# Editing a minibinder against phosphoribosyl-dephospho-CoA transferase

The target, from Klebsiella pneumoniae: MSSTPRPHDLVWLNHASALEAIAEPWVAQQWRAALPVVVRRDVDDQARIPVGVRGMKREQRAAGWVQAHNIVRCVTPEMLVERERLLGSPFVSQPPVQAAIALTLHPWSWRWGVTGSTGYALATEIPVLHAASDLDLLIRAPQPLDREALREWLARVAQLPCRADTQVETPYGAFALNEWLRDGRALLKTSHGARLTATPWHREE

The 92-residue starting binder: SLYRVKIETSDGDVVTKYVKNKPVSFSLPSGKFKVRLEIDKKNFLIITVYDKDGKFLREVPFLLNGKKQIFQFGVKLDGKTYIFTVTVIRLN

This is the structural model for those sequences.
Amino acid sequence: MSSTPRPHDLVWLNHASALEAIAEPWVAQQWRAALPVVVRRDVDDQARIPVGVRGMKREQRAAGWVQAHNIVRCVTPEMLVERERLLGSPFVSQPPVQAAIALTLHPWSWRWGVTGSTGYALATEIPVLHAASDLDLLIRAPQPLDREALREWLARVAQLPCRADTQVETPYGAFALNEWLRDGRALLKTSHGARLTATPWHREE
Amino acid sequence: SLYRVKIETSDGDVVTKYVKNKPVSFSLPSGKFKVRLEIDKKNFLIITVYDKDGKFLREVPFLLNGKKQIFQFGVKLDGKTYIFTVTVIRLN
Repeated sequence: MSSTPRPHDLVWLNHASALEAIAEPWVAQQWRAALPVVVRRDVDDQARIPVGVRGMKREQRAAGWVQAHNIVRCVTPEMLVERERLLGSPFVSQPPVQAAIALTLHPWSWRWGVTGSTGYALATEIPVLHAASDLDLLIRAPQPLDREALREWLARVAQLPCRADTQVETPYGAFALNEWLRDGRALLKTSHGARLTATPWHREE
Repeated sequence: SLYRVKIETSDGDVVTKYVKNKPVSFSLPSGKFKVRLEIDKKNFLIITVYDKDGKFLREVPFLLNGKKQIFQFGVKLDGKTYIFTVTVIRLN
């Protein structure tokens, strides 16, 4: 299948020096190659994969770059919402995990997953969740999705035991679902910046 | 507060118990599991699951902070995962 990591995928590197162009000195003290980095949206002249490093504090996020051949493992947001993984998680009692479990009870016609702190906790078993943690959700949408089905998604999300935000990823970028359904347009976040669009599945001319 | 705790399993067990300030222990009807329920001083419902012989399988703490709450978790026994659905109602 695809070997190219996508935004929000968690990736592990073969060695610590594979992580390039890090400016923040705390990374050397807090990050080890045993911990994943998250794929982000960006582009450089060297065709490297843009990644982010999570620190212990909320504000500790560091941008960096990796060569694809140094990636040895990839876990996607949708891999993290397999029911047995969620039900067996050491964090099962946390509201974001209970919320993800509740979403698995409906047979959605699209691939979806969890990102952010919930995704990180599920992938690493590091206790970064608390009772007030938000749930960050991602829908992978290579083709346009039915608007009424998306409204049903938001209605179920509104009844979850925690606050949840949904991003939708198209071939051209990602946008906030509630914004697009409310306004008929949304800010599409691309590798080259953001643009306002009513047609997030259409290539810009 | 007095709580009504209903436990349903994916293989068909259904049990209801009332829990306050003393632990409650029981076997599920299928005989596969023994369960202990306790509400601690921080208002967590602590659910401990054992096999038929009393061997510890799993313990999960759920914060009780509403009138009706539903929790789900899995328990693995002999290579199979059983889904526990726990409905908790505060009776006051």

The target site comprised helical residues E84, L87, G88, Q98, I101 and L105, and loop residues S89, P90, V92 and S93. The binder met it with strands 6, 7 and 8. Below, residues belong to the binder unless marked as the target's. All structures and binding changes came from computational prediction, not measurement. Each round edited the parent, the best design so far.

1. The edits were R58->T and Q72->N. R58 had hydrogen-bonded to the backbone of target L87, G88 and S89, while Q72 touched target I101 and bonded through its backbone to target Q98. By the model's reckoning, the variant was a far weaker binder, and the parent stayed. N72 kept its contacts, but T58 made no lasting ones, and P61 and F73 lost theirs, suggesting that the arginine had anchored this region.

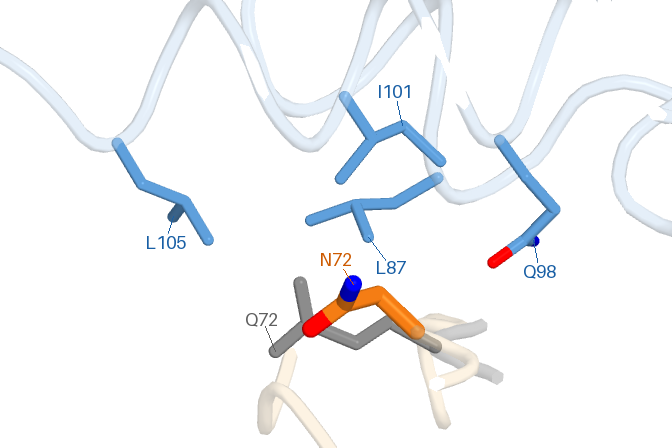
Q72->N (old side chain gray, new orange) beside target Q98 and I101 (blue). Throughout, dashed lines are the polar contacts of just the one model drawn; the text goes by what most predictions agree on, which may be fewer bonds.

2. This round made V60->E, F73->H and T81->L. V60 had grazed target V92, F73 had rested against it, and T81 had hydrogen-bonded to target E84. Predicted binding resembled that of the parent, which was retained. E60 and H73 both met target V92, and L81 lay against target E84, so packing perhaps offset the lost hydrogen bond.

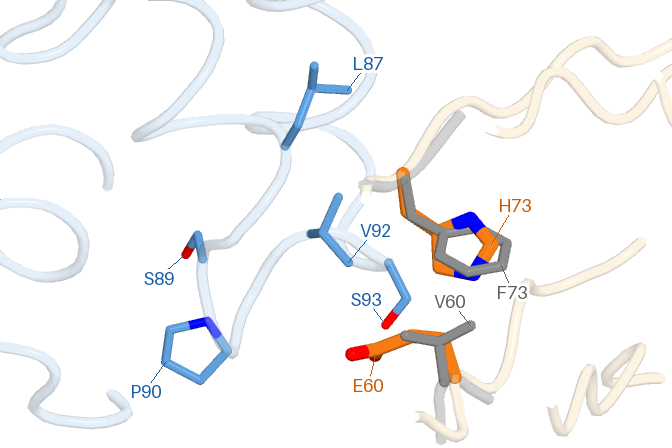
V60->E and F73->H near target V92 and S93.

3. F62->S replaced a ring lying on target S93, and Q72->Y replaced the partner of target Q98 and I101. The predicted effect was to strengthen binding, and the variant became the parent. S62 only brushed target S93, while Y72 kept the old contacts and reached target L105. A more hydrophobic side chain plausibly suited that helix face, although neither edit was tested alone.

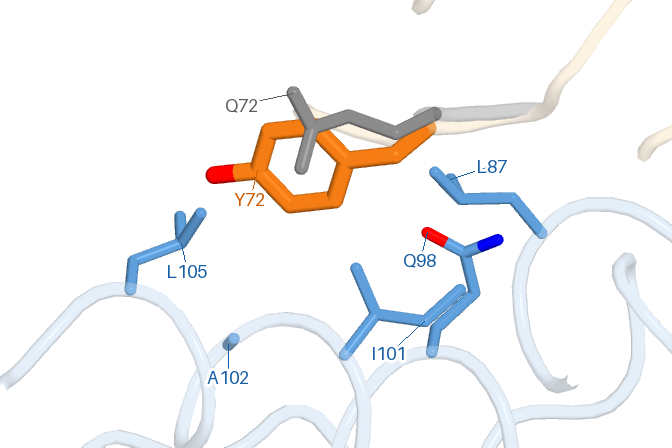
Q72->Y beside target Q98, I101 and L105.

4. Next came E59->K, Y72->E and I83->V. E59 had no stable partner, Y72 had covered target I101 and L105, and I83 had touched target L87. The modelled complex appeared about as stable as the parent's, and the edits were dropped. V83 still met target L87. E72 traded hydrophobic packing for a salt bridge to target R83, possibly an even exchange.

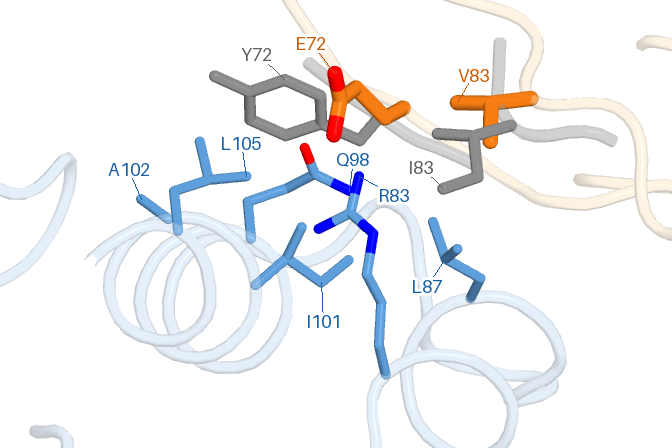
Y72->E and I83->V near target R83, L87 and I101.

5. The edits V60->S, F71->T, Y72->N and T81->N changed residues touching target V92, Q98, I101 and E84, respectively. The model judged this a far weaker binder, so the parent stood. No reliable bound arrangement emerged; the small polar replacements may have removed too much packing surface.

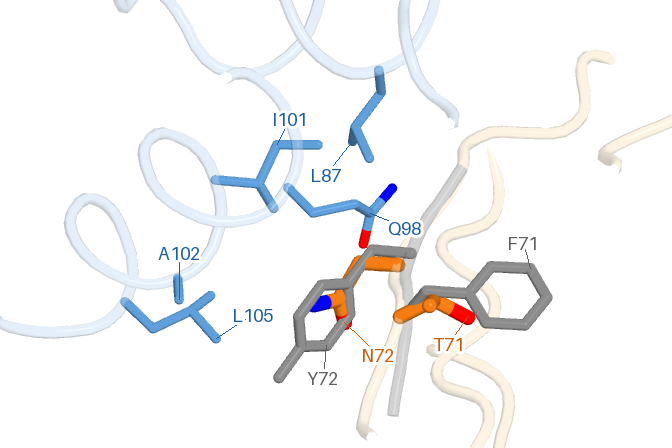
Y72->N and F71->T with target Q98, I101 and L105.

6. This round combined P61->L, S62->Y and T81->Y. The P61 backbone had bonded to target S93, which S62 grazed, and T81 had bonded to target E84. Computed binding trailed that of the parent, which was kept. L61 preserved the backbone bond, Y62 met target S93, and Y81 touched target E84 and L87 while bonding to the target G88 backbone. However, F71 left target Q98, so the added bulk may have shifted the fit.

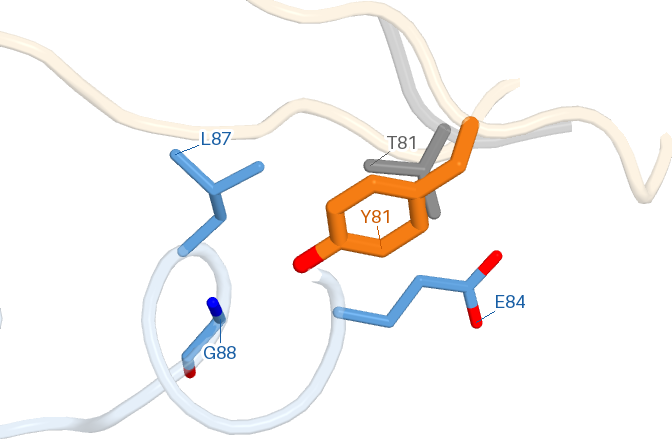
T81->Y beside target E84, L87 and G88.

7. The edits were R58->Y, V60->Q, T81->R and I83->M. R58 had held the target backbone, and the others had touched target V92, E84 and L87, respectively. Their predicted effect was to weaken binding, and they were discarded. Q60 met target S93, R81 formed a salt bridge with target E84, and M83 spanned target R83, L87 and L105. Yet Y58 merely skimmed target V92, and P61, F71 and F73 lost contacts, again suggesting an anchoring role for R58.

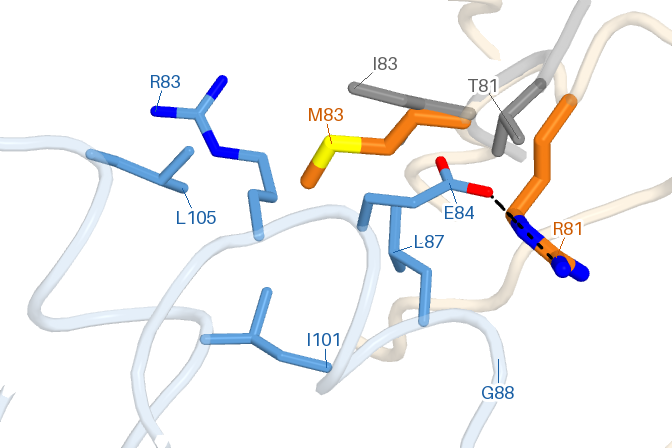
I83->M and T81->R near target R83, E84, L87 and L105.

8. R58->M, Y72->L and F73->V altered the residues meeting, in turn, the target backbone, target I101 and L105, and target V92. The modelled complex appeared far less stable, and the parent remained. The binder could not be placed with confidence, so no contacts could explain the loss, though methionine lacks arginine's side-chain hydrogen-bond donors.

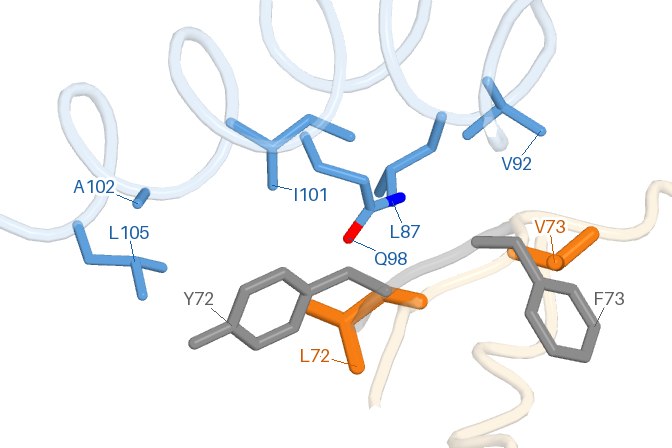
Y72->L and F73->V with target V92, Q98 and I101.

9. This round made S10->D, P61->R, Y72->I and L77->Y. S10 and L77 had no lasting contacts; P61 and Y72 had bonded to target S93 and Q98, respectively. By the model's estimate, the variant bound about as well as the parent, which stayed. Both bonds survived, probably because they used the binder's backbone. I72 nestled against target L87 and I101, perhaps compensating for T81 leaving target E84.

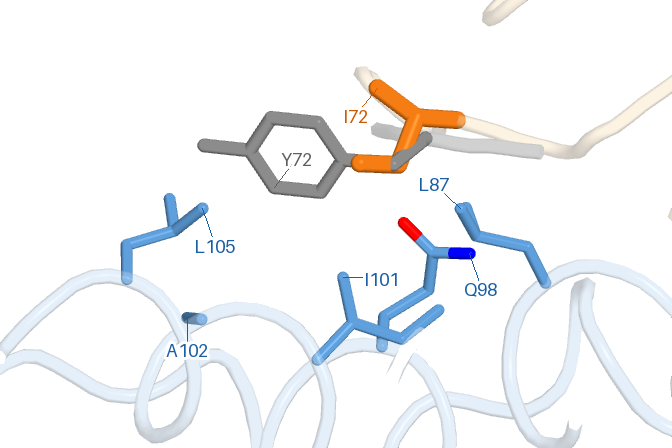
Y72->I beside target L87, Q98 and I101.

10. Next were S25->N, S62->F and Y72->L. S25 had no regular partner, S62 had grazed target S93, and Y72 had covered target I101 and L105. Predicted binding surpassed that of the parent, and all three edits were carried forward. The restored F62 lay against target S93, and L72 held target Q98 and I101 without reaching target L105. Phenylalanine and leucine may have fitted better as a pair, although a contribution from N25, which stayed out of contact, could not be excluded.

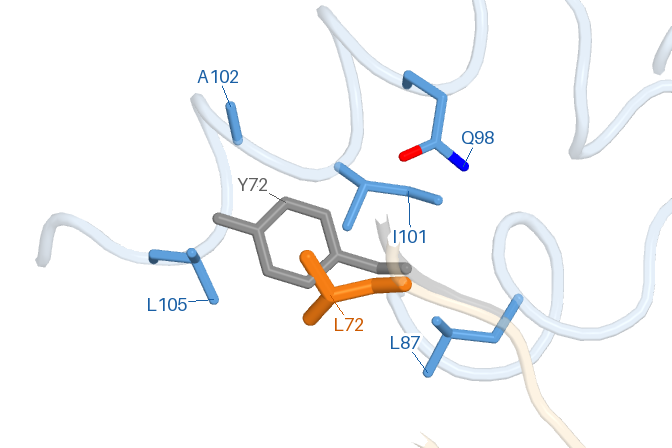
Y72->L beside target Q98, I101 and L105.

11. Y3->R, D11->N and N43->A changed residues in strand 1, a loop and strand 5, none in sustained contact with the target. Their computed effect was to strengthen binding slightly, giving a new parent. The replacements made no lasting contacts either, leaving the gain unexplained.

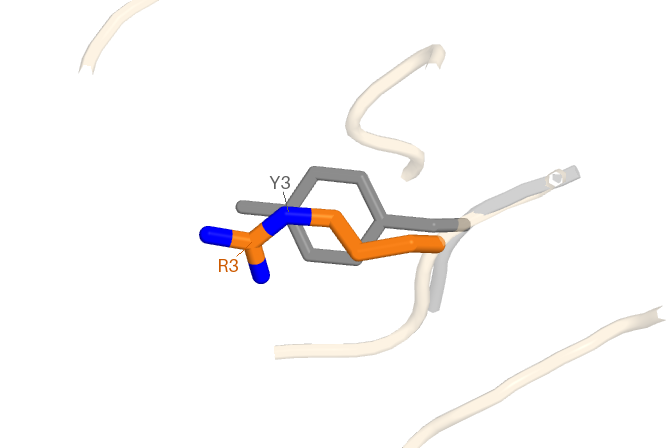
Y3->R, with no target residue near enough to show.

12. The edits were L72->W, G74->V and T81->R. L72 had touched target I101, G74 had paired backbone to backbone with target L87, and T81 had bonded to target E84. The predicted complex appeared far less stable, and the parent was retained. W72 spread over target I101, A102 and L105, V74 kept its bond and pressed on target L87, and R81 formed a salt bridge with target E84. R58 and V60 lost packing against target G88 and V92, hinting that the combined bulk displaced strand 6.

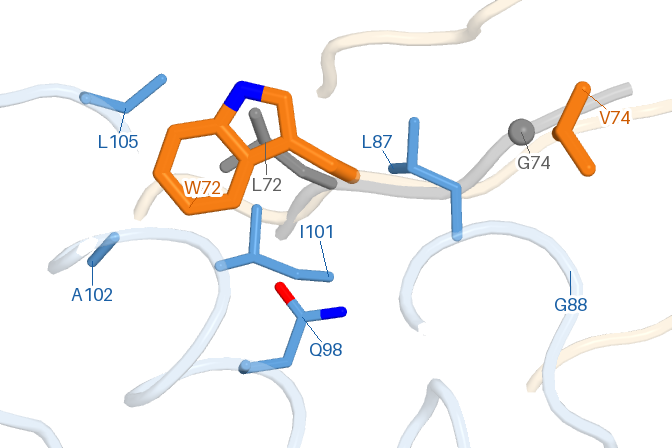
L72->W and G74->V near target L87, I101, A102 and L105.

13. This round combined I46->T, E59->R, P61->A and I83->V. Only P61 and I83 had persistent partners, target S93 and L87. The model rated the variant a slightly stronger binder, and it became the parent. A61 and V83 kept those contacts, while V60 left target V92, so the interface offered no clear reason for the gain.

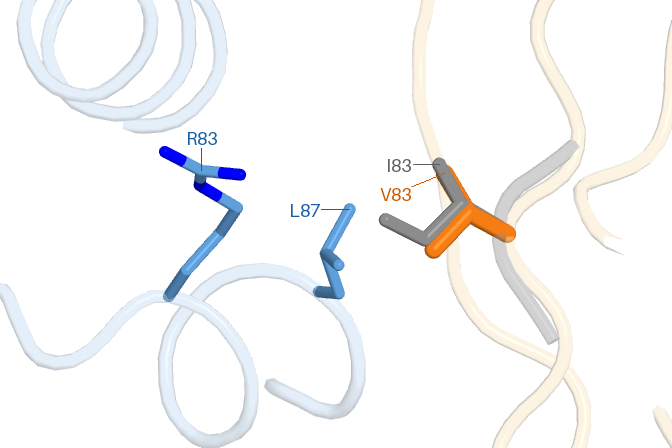
I83->V beside target R83 and L87.

14. F71->L, F73->W and T81->R replaced the partners of target Q98, V92 and E84, respectively. Predicted binding fell behind that of the parent, which stood. Each replacement kept its partner, R81 through a salt bridge, and L72 reached target L105. R58 lost its bond to the target G88 backbone, possibly reflecting a less snug fit.

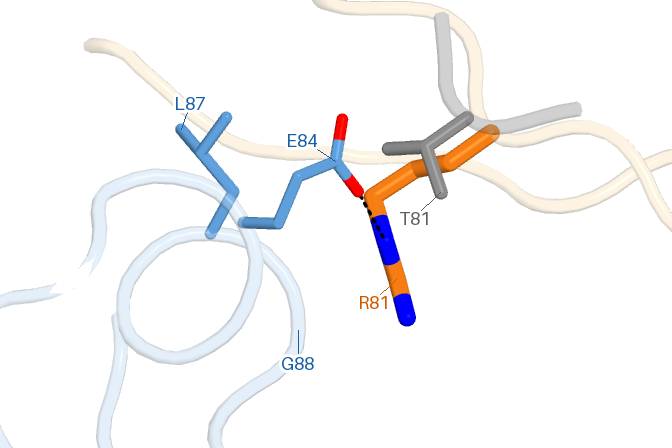
T81->R beside target E84, L87 and G88.

15. K22->R and K67->R changed loop residues without stable contacts, and L72->E changed the leucine resting on target I101. The predicted effect was to weaken binding, and the edits were dropped. E72 kept the old contacts and added a salt bridge to target R83. That may not have repaid the cost of replacing leucine with a charge, although glutamate had been tolerated in place of tyrosine in round 4.

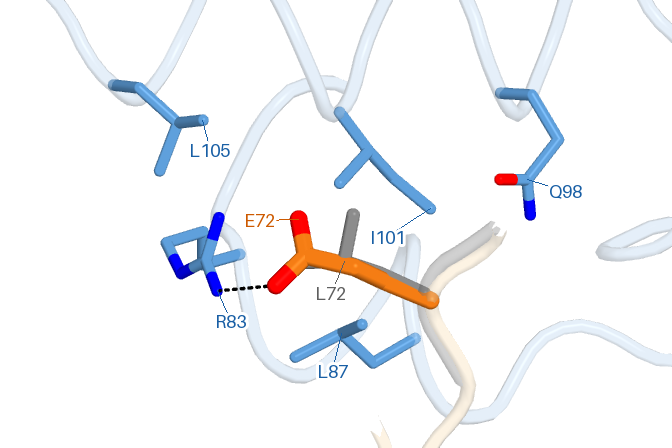
L72->E near target R83, Q98 and I101.

The best design came from round 13 and was predicted to bind far better than the starting binder: SLRRVKIETSNGDVVTKYVKNKPVNFSLPSGKFKVRLEIDKKAFLTITVYDKDGKFLRRVAFLLNGKKQIFLFGVKLDGKTYVFTVTVIRLN

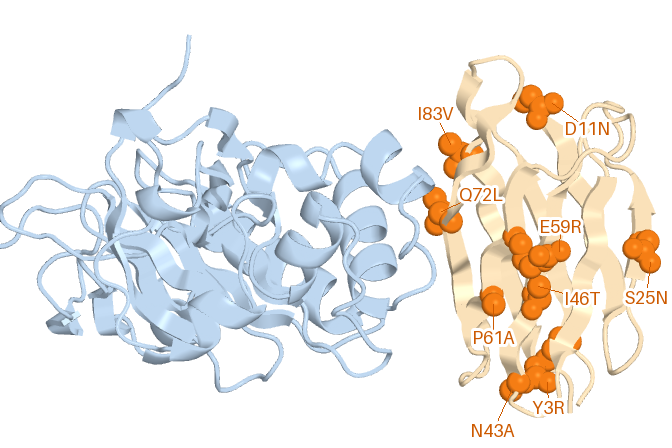
The final complex, with the target pale blue, the binder pale orange and side chains differing from the start as orange spheres.

Because edits always came in groups, the preferences at single positions remained inferences. The predictions favored arginine at 58, donating hydrogen bonds to the backbone of target L87, G88 and S89; every variant lacking it fared worse. They also favored backbone bonds from positions 61, 72 and 74 to target S93, Q98 and L87, respectively. Around these, the preferred design had phenylalanines at 62, 71 and 73, leucine at 72 against target I101, glycine at 74, threonine at 81 facing target E84, and a branched hydrophobic residue at 83 against target L87.

The predictions disfavored combinations that put several small polar residues across this face, asparagine at 72, arginine or tyrosine at 81, or extra bulk at 72 and 74 together. No variant with a new salt bridge improved on its parent, so the modelled target appeared to reward intact backbone bonds and moderate hydrophobic packing more than added charge pairs.